User: The target is the DNA repair protein RadC from Actinomycetota.

Target sequence: MSVPIAHLPTGQRPRERLAALGPAALTDGELLALLLRNGRRGESALEMAAELLAEHGGLAGLAVARPEELAMRSGVGAAKAASIIAAFHLANRARQGTTSATCLRGAADVARIAQPLFAGARVERLLVLVCDARNRLRQPVFVAEGAIDQVAVPVREILNTVLRHDGRAFALAHNHPSGDPSPSIDDRRATTLLVEAARTVGLRFLDHVVVAGEQWRSAPALAAV

Starting minibinder: SSAEDADDEEFLRRLFRLARRRLRNGADPASVRRLLRLIAPSPFFRRHVREFRRIYLGDSDDD

The predicted pose of the binder on its target:
Amino acid sequence: MSVPIAHLPTGQRPRERLAALGPAALTDGELLALLLRNGRRGESALEMAAELLAEHGGLAGLAVARPEELAMRSGVGAAKAASIIAAFHLANRARQGTTSATCLRGAADVARIAQPLFAGARVERLLVLVCDARNRLRQPVFVAEGAIDQVAVPVREILNTVLRHDGRAFALAHNHPSGDPSPSIDDRRATTLLVEAARTVGLRFLDHVVVAGEQWRSAPALAAV
Amino acid sequence: SSAEDADDEEFLRRLFRLARRRLRNGADPASVRRLLRLIAPSPFFRRHVREFRRIYLGDSDDD
Repeated sequence: MSVPIAHLPTGQRPRERLAALGPAALTDGELLALLLRNGRRGESALEMAAELLAEHGGLAGLAVARPEELAMRSGVGAAKAASIIAAFHLANRARQGTTSATCLRGAADVARIAQPLFAGARVERLLVLVCDARNRLRQPVFVAEGAIDQVAVPVREILNTVLRHDGRAFALAHNHPSGDPSPSIDDRRATTLLVEAARTVGLRFLDHVVVAGEQWRSAPALAAV
Repeated sequence: SSAEDADDEEFLRRLFRLARRRLRNGADPASVRRLLRLIAPSPFFRRHVREFRRIYLGDSDDD
């Protein structure tokens, strides 16, 4: 029995493509559409998935989105947001058991991981890259928004984040929406403070990187006087 | 809230365990005192920090 060519959809539904071709054949949008199950009036699940990926800077950005951020999008209520969050956490747990995490060897590796996570950001955000004892990335976590200075440095939140994720090392990154990657004096004071704080509790501080679009600079600790 | 208290308590336990280990391994007590000042924002937290300082750093309650 044959179906006329004019009646075949241009693209098969993600569920049908998964069954026929396996998961490796699906795009990120198609895989995300499976988690969303349904769209909403006027928008397919595939269209919703594409917009979520664009709004969050791809899978890397989506993986670090807060549930509240995801649920703010029309058509993505608490249930869909929870499904997305759960999927990334389950995959991360499985990966920790079977594959090596990305190793951070220097500021360039920090920048490479961090830059896409700041895509589209219009305010300063502070990112912690939690690492294991071998400097392998366990999880990126956003911990604060707003300009960084010595009084506003969230040392407690940073340390708690590292410890909560069983980290042994960490790196920092933040963005300059201005497009200027040059670290301020306050950025360098923050580095100085965190180098000391990490050493005190036996955590390894790796680097502090300022990201500005495609550019980045290290924000080294201030020299001792 | 009791959820926030539980999170603070867990963080304190982990932090104090790490700080005690560093002191046993020769870490500078002044560095530990500076860290503890940076992370002690509530009365509950500050009370436990004072107790730690008294027991493990030799500080008096007046410090």

Advisor: Every structure and binding effect discussed here is a computer prediction, not a measurement.

User: The first step is p.Leu35Val, in the binder's helix 2. What does it do?

Advisor: Leu35 rests against the target's Ala197 and Thr200. The swap is computed to be unfavorable, so the starting design remains the baseline. No reliable bound arrangement emerges; valine may be too short to reach that patch.

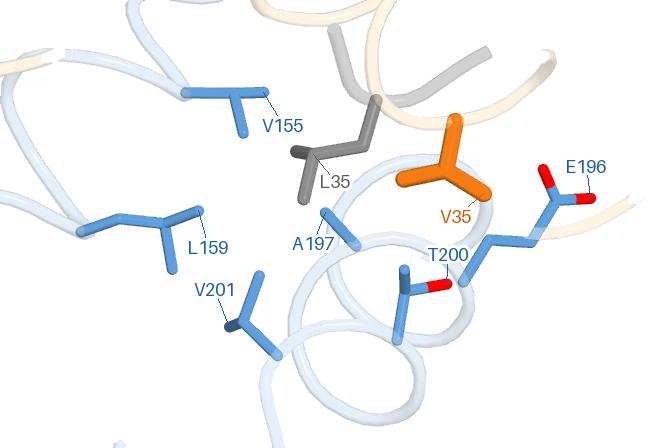
The p.Leu35Val swap near target Ala197 and Thr200, with the old side chain gray, the new one orange and target residues blue. Dashes in these pictures mark polar contacts in a single prediction; some don't hold up in repeat predictions, and the text doesn't count them.

User: And p.Leu35Ile, facing the same target residues?

Advisor: Predicted affinity falls, and the binder's placement is again uncertain. Isoleucine is as large and nonpolar as leucine, so shape probably matters: like valine, it branches next to the backbone, which alters packing and suits a helix less well.

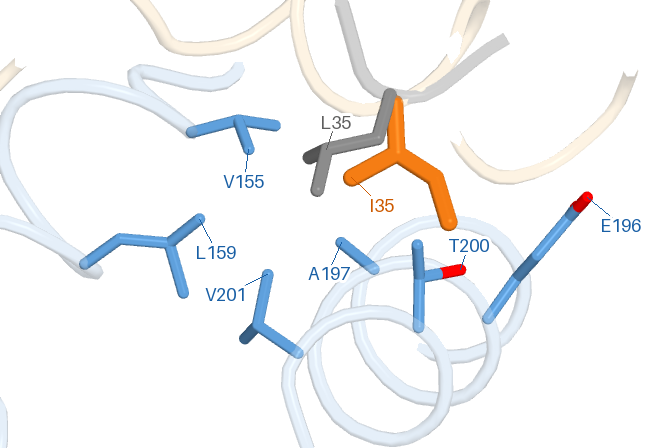
The p.Leu35Ile variant laid onto the baseline pose, near target Ala197 and Thr200.

User: What about p.Phe45Ile in helix 3?

Advisor: Phe45 has no lasting contact with the target. This swap is predicted to boost binding greatly and enters the baseline. Ile45 lies against target Arg156, although binder Arg14 loses its salt bridge to target Asp166. Isoleucine may fit the arginine's hydrocarbon stem more readily than the bulky ring does.

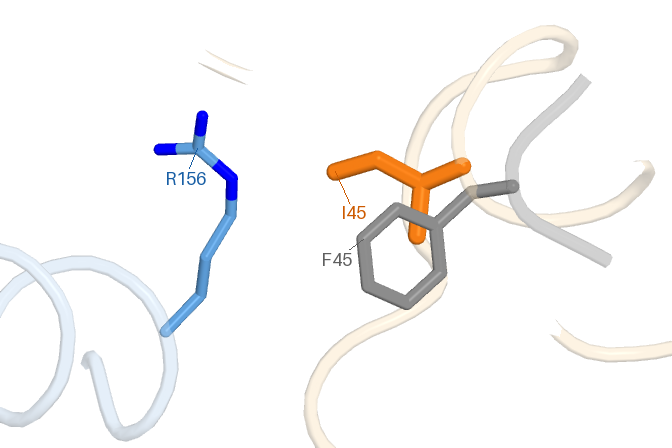
The p.Phe45Ile swap beside target Arg156.

User: How does p.Ile45Gln compare?

Advisor: It replaces the isoleucine touching target Arg156, and the modelled interaction gets much weaker, so Ile45 stays. Glutamine only grazes the arginine, suggesting that nonpolar packing is what counts here.

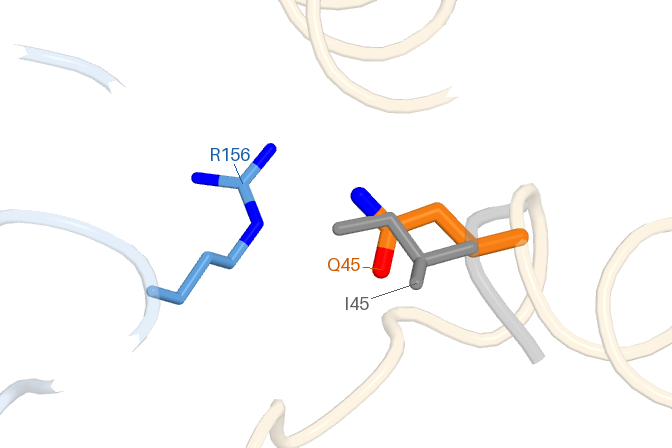
The p.Ile45Gln swap beside target Arg156.

User: In helix 1, what happens with p.Leu18His?

Advisor: Leu18 touches the target's Leu163 and Val201. The variant is less likely to bind, by the model, and is set aside. Histidine keeps both contacts and hydrogen-bonds to the Val201 backbone, while binder Arg22 and Leu35 gain packing. However, binder Phe11 loses contact with target Leu163, and binder Asp7 and Arg14 lose hydrogen bonds to target Asn160 and Leu163, respectively. The rigid, polar ring may shift how helix 1 sits.

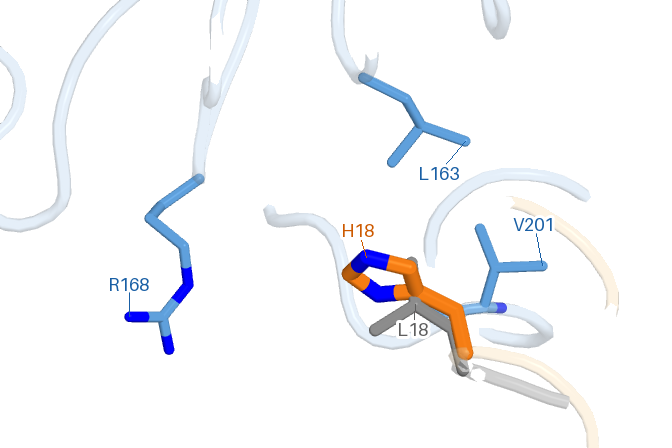
The p.Leu18His swap among target Leu163, Arg168 and Val201.

User: What does p.Leu35Tyr do?

Advisor: Replacing the leucine on target Ala197 and Thr200 this way is computed to be strongly unfavorable, so Leu35 stays. The model cannot place the variant with confidence. Tyrosine's large ring and hydroxyl probably do not fit the space.

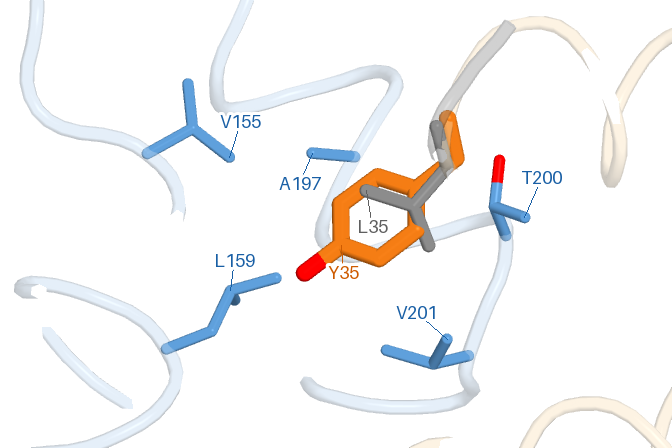
The p.Leu35Tyr variant laid onto the baseline pose, near target Leu159, Ala197 and Thr200.

User: And p.Ser31Glu, also in helix 2?

Advisor: Ser31 hydrogen-bonds to target Glu196. The swap is predicted to diminish binding and is not kept. Glu31 instead forms a salt bridge with target Arg199, which may not make up for losing the hydrogen bond and putting a negative charge near Glu196.

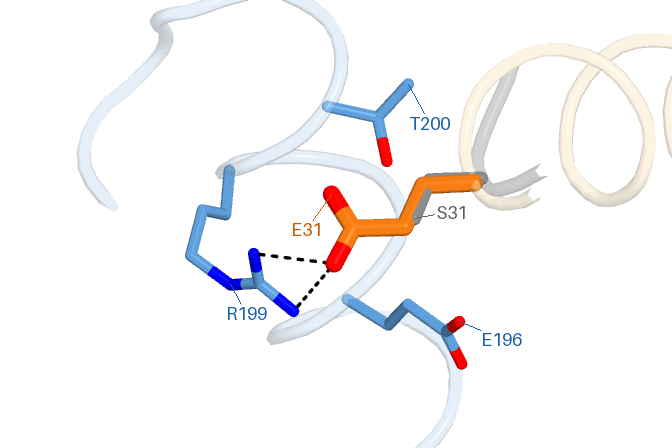
The p.Ser31Glu swap near target Glu196, Arg199 and Thr200.

User: How does the pair p.Val32Gly/p.Arg34Asn fare?

Advisor: In helix 2, Val32 touches target Thr200 and Arg34 forms a salt bridge with target Glu196. Predicted affinity falls sharply, and the baseline holds. There is no dependable pose to inspect. Lost packing, lost charge pairing and a floppier helix are all plausible causes, and neither swap can be blamed alone.

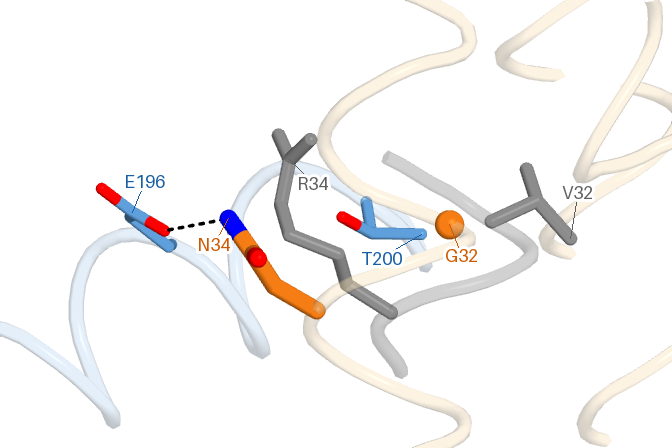
The p.Val32Gly/p.Arg34Asn swaps near target Glu196 and Thr200.

User: What about p.Phe11Val in helix 1?

Advisor: In the starting design, Phe11 spans the target's Arg156, Leu159, Asn160 and Leu163. The variant is far less likely to bind than the baseline, by the model, so Phe11 remains. Its docking is uncertain, but a small valine presumably cannot cover the stretch of helix that the ring does.

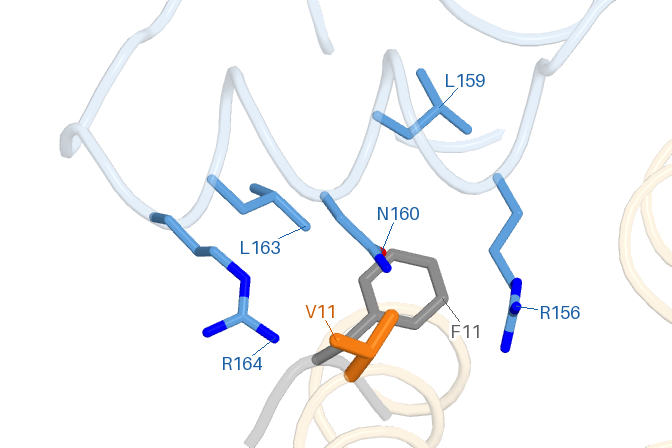
The p.Phe11Val swap among target Arg156, Leu159, Asn160 and Leu163.

User: And p.Ala19Leu, further along that helix?

Advisor: Ala19 makes no consistent target contact. With leucine the modelled interaction gets stronger, and this becomes the baseline. Leu19 reaches target Val201, and binder Arg22 gains a hydrogen bond to the backbone of target Thr200. In exchange, binder Leu18 and Val32 lose their contacts with target Val201 and Thr200, and binder Arg14 loses its hydrogen bond to target Leu163. The longer nonpolar side chain likely fills space that alanine leaves empty.

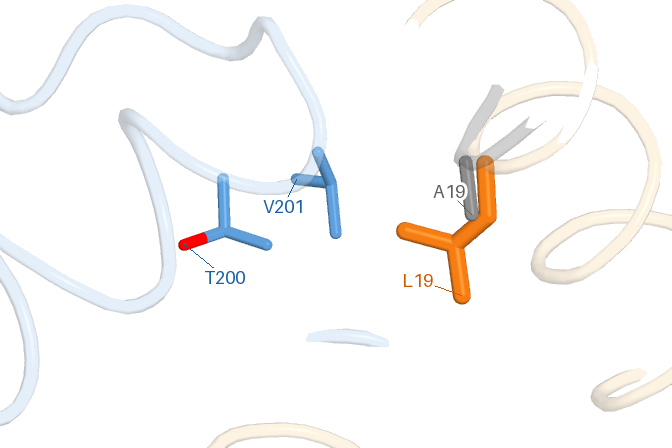
The p.Ala19Leu swap beside target Thr200 and Val201.

User: What is the effect of p.Leu18Lys next door?

Advisor: Leu18 now touches just Leu163 on the target. Predicted affinity is about unchanged, so leucine stays. Lys18 lies against target Leu163 and Val201, with its positive charge near target Arg168. Its hydrocarbon stem may stand in for leucine, while repulsion could offset any extra packing.

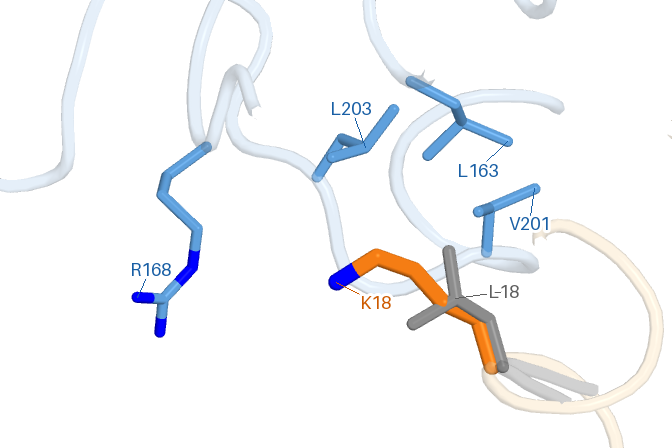
The p.Leu18Lys swap among target Leu163, Arg168 and Val201.

User: How about p.Arg14Phe?

Advisor: Arg14, in helix 1, lies along the target's Leu163 and Arg164. This step is computed to be unfavorable and is dropped. Phe14 retains only the Leu163 contact, and binder Asp7 loses its hydrogen bond to target Asn160. A long, flexible side chain may follow this surface better than a stiff ring.

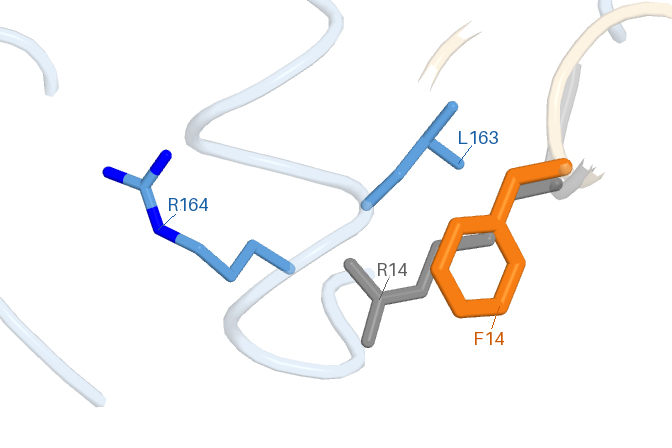
The p.Arg14Phe swap beside target Leu163 and Arg164.

User: What comes of p.Glu4Asp/p.Glu51Ile?

Advisor: Neither Glu4 in helix 1 nor Glu51 in helix 3 steadily touches the target. The modelled interaction stays much the same, and the baseline is retained. The replacements make no lasting contact either, which probably explains why they matter so little.

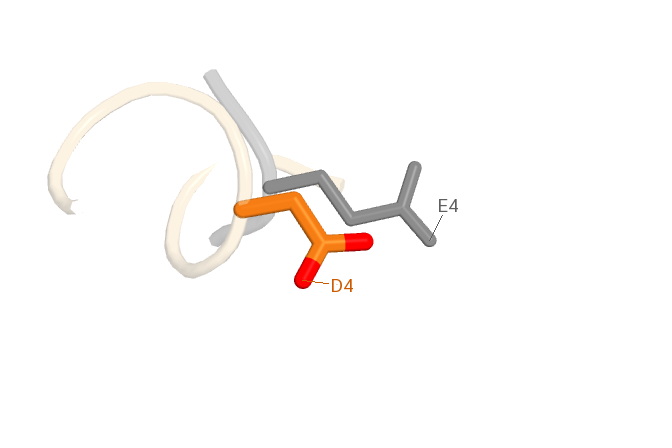
The p.Glu4Asp swap, with no target residue close enough to be drawn.

User: And p.Leu15Tyr/p.Ile39Lys?

Advisor: Leu15 in helix 1 meets target Val201, and Ile39 in helix 2 meets target Arg156. The pair is predicted to diminish binding severely and is not carried forward. No trustworthy pose results. Tyrosine could crowd Val201 and lysine could repel Arg156, but their effects cannot be separated.

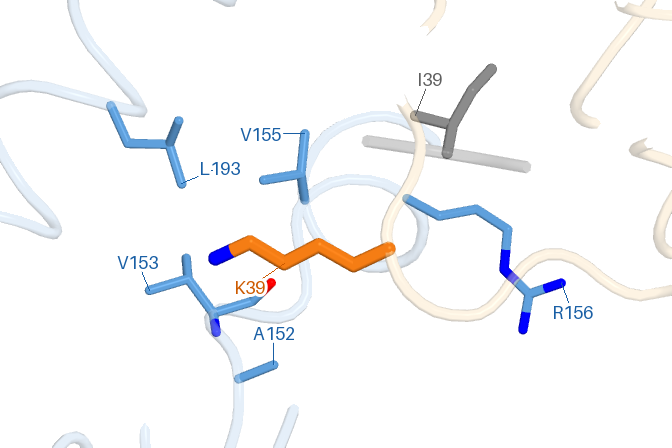
The p.Ile39Lys swap, with the variant laid onto the baseline pose, near target Val155, Arg156 and Leu193.

User: What happens with p.Arg22Thr/p.Pro41Val?

Advisor: Arg22 in helix 1 hydrogen-bonds to the target backbone at Arg199 and Thr200 and touches its Val201 and Gly202. Pro41, in a binder loop, only brushes target Arg156. Predicted affinity rises, and both swaps join the baseline.

Thr22 keeps the Thr200 hydrogen bond and the Val201 contact, while Val41 settles against Arg156. Binder Val32 regains target Thr200 and binder Ile39 reaches target Val155, though binder Asp7 loses its hydrogen bond to target Asn160. Fuller nonpolar packing may explain the gain, but neither swap can take the credit alone.

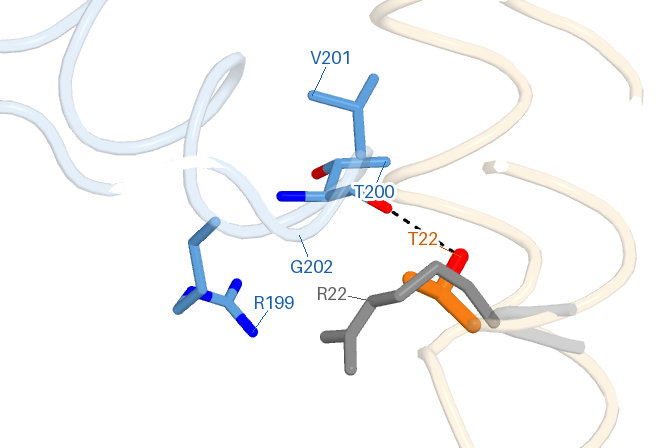
The p.Arg22Thr swap near target Arg199, Thr200, Val201 and Gly202.

User: What does p.Leu18Met do?

Advisor: In this baseline, Leu18 touches the target's Leu163 and Val201. The variant is about as likely to bind, by the model, so leucine is kept. Met18 holds both contacts and adds target Leu203, while binder Leu15 reaches target Leu163. Binder Arg21 also comes near target Arg168, and repulsion between them may cancel the added packing.

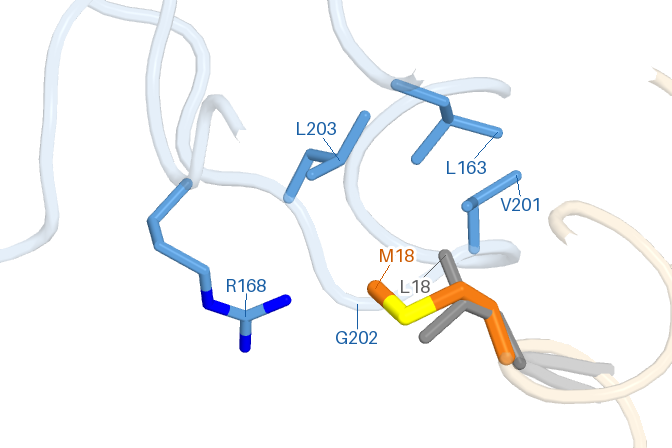
The p.Leu18Met swap among target Leu163, Arg168, Val201 and Leu203.

User: Which design ranks highest overall?

Advisor: The one carrying p.Ala19Leu/p.Arg22Thr/p.Pro41Val/p.Phe45Ile. Its predicted binding is far stronger than that of the starting design, and its interface is modelled with confidence.

Its sequence: SSAEDADDEEFLRRLFRLLRRTLRNGADPASVRRLLRLIAVSPFIRRHVREFRRIYLGDSDDD

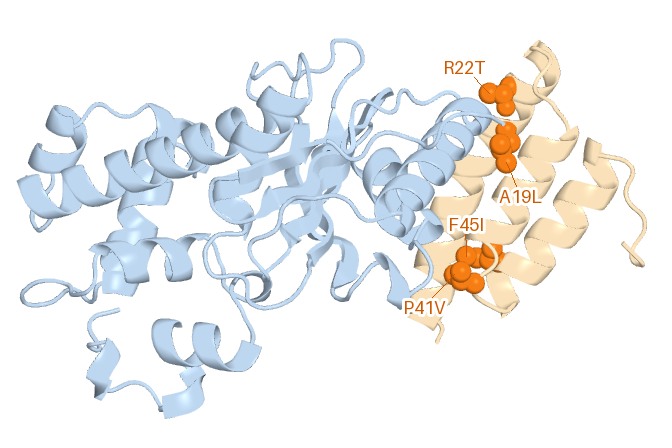
The whole final complex, with the target pale blue, the binder pale orange and side chains that differ from the start as orange spheres.

User: So what does this target want from a binder?

Advisor: The predictions favor nonpolar cover over two helical stretches of the target. On the stretch from Val155 to Leu163, that means the binder's aromatic Phe11, a long side chain like Arg14, and aliphatic Leu38, Ile39 and Val41. Isoleucine is also strongly preferred to phenylalanine or glutamine at binder position 45, although it is not among the final design's steady contacts. On the target stretch from Ala197 to Val201, the favored binder residues are leucines at 15, 19 and 35, with Val32 alongside. Binder position 18 bridges the stretches and accepts leucine, methionine or lysine.

Polar contacts frame this core. Binder Asp7 and Asp8 pair with target Arg156, binder Ser31 and Arg34 engage target Glu196, and binder Thr22 hydrogen-bonds to the backbone of target Thr200.

The predictions argue against valine, isoleucine or tyrosine at binder position 35, valine at 11, phenylalanine at 14, histidine at 18 and glutamate at 31. They also disfavor glycine at 32 combined with asparagine at 34, and tyrosine at 15 combined with lysine at 39.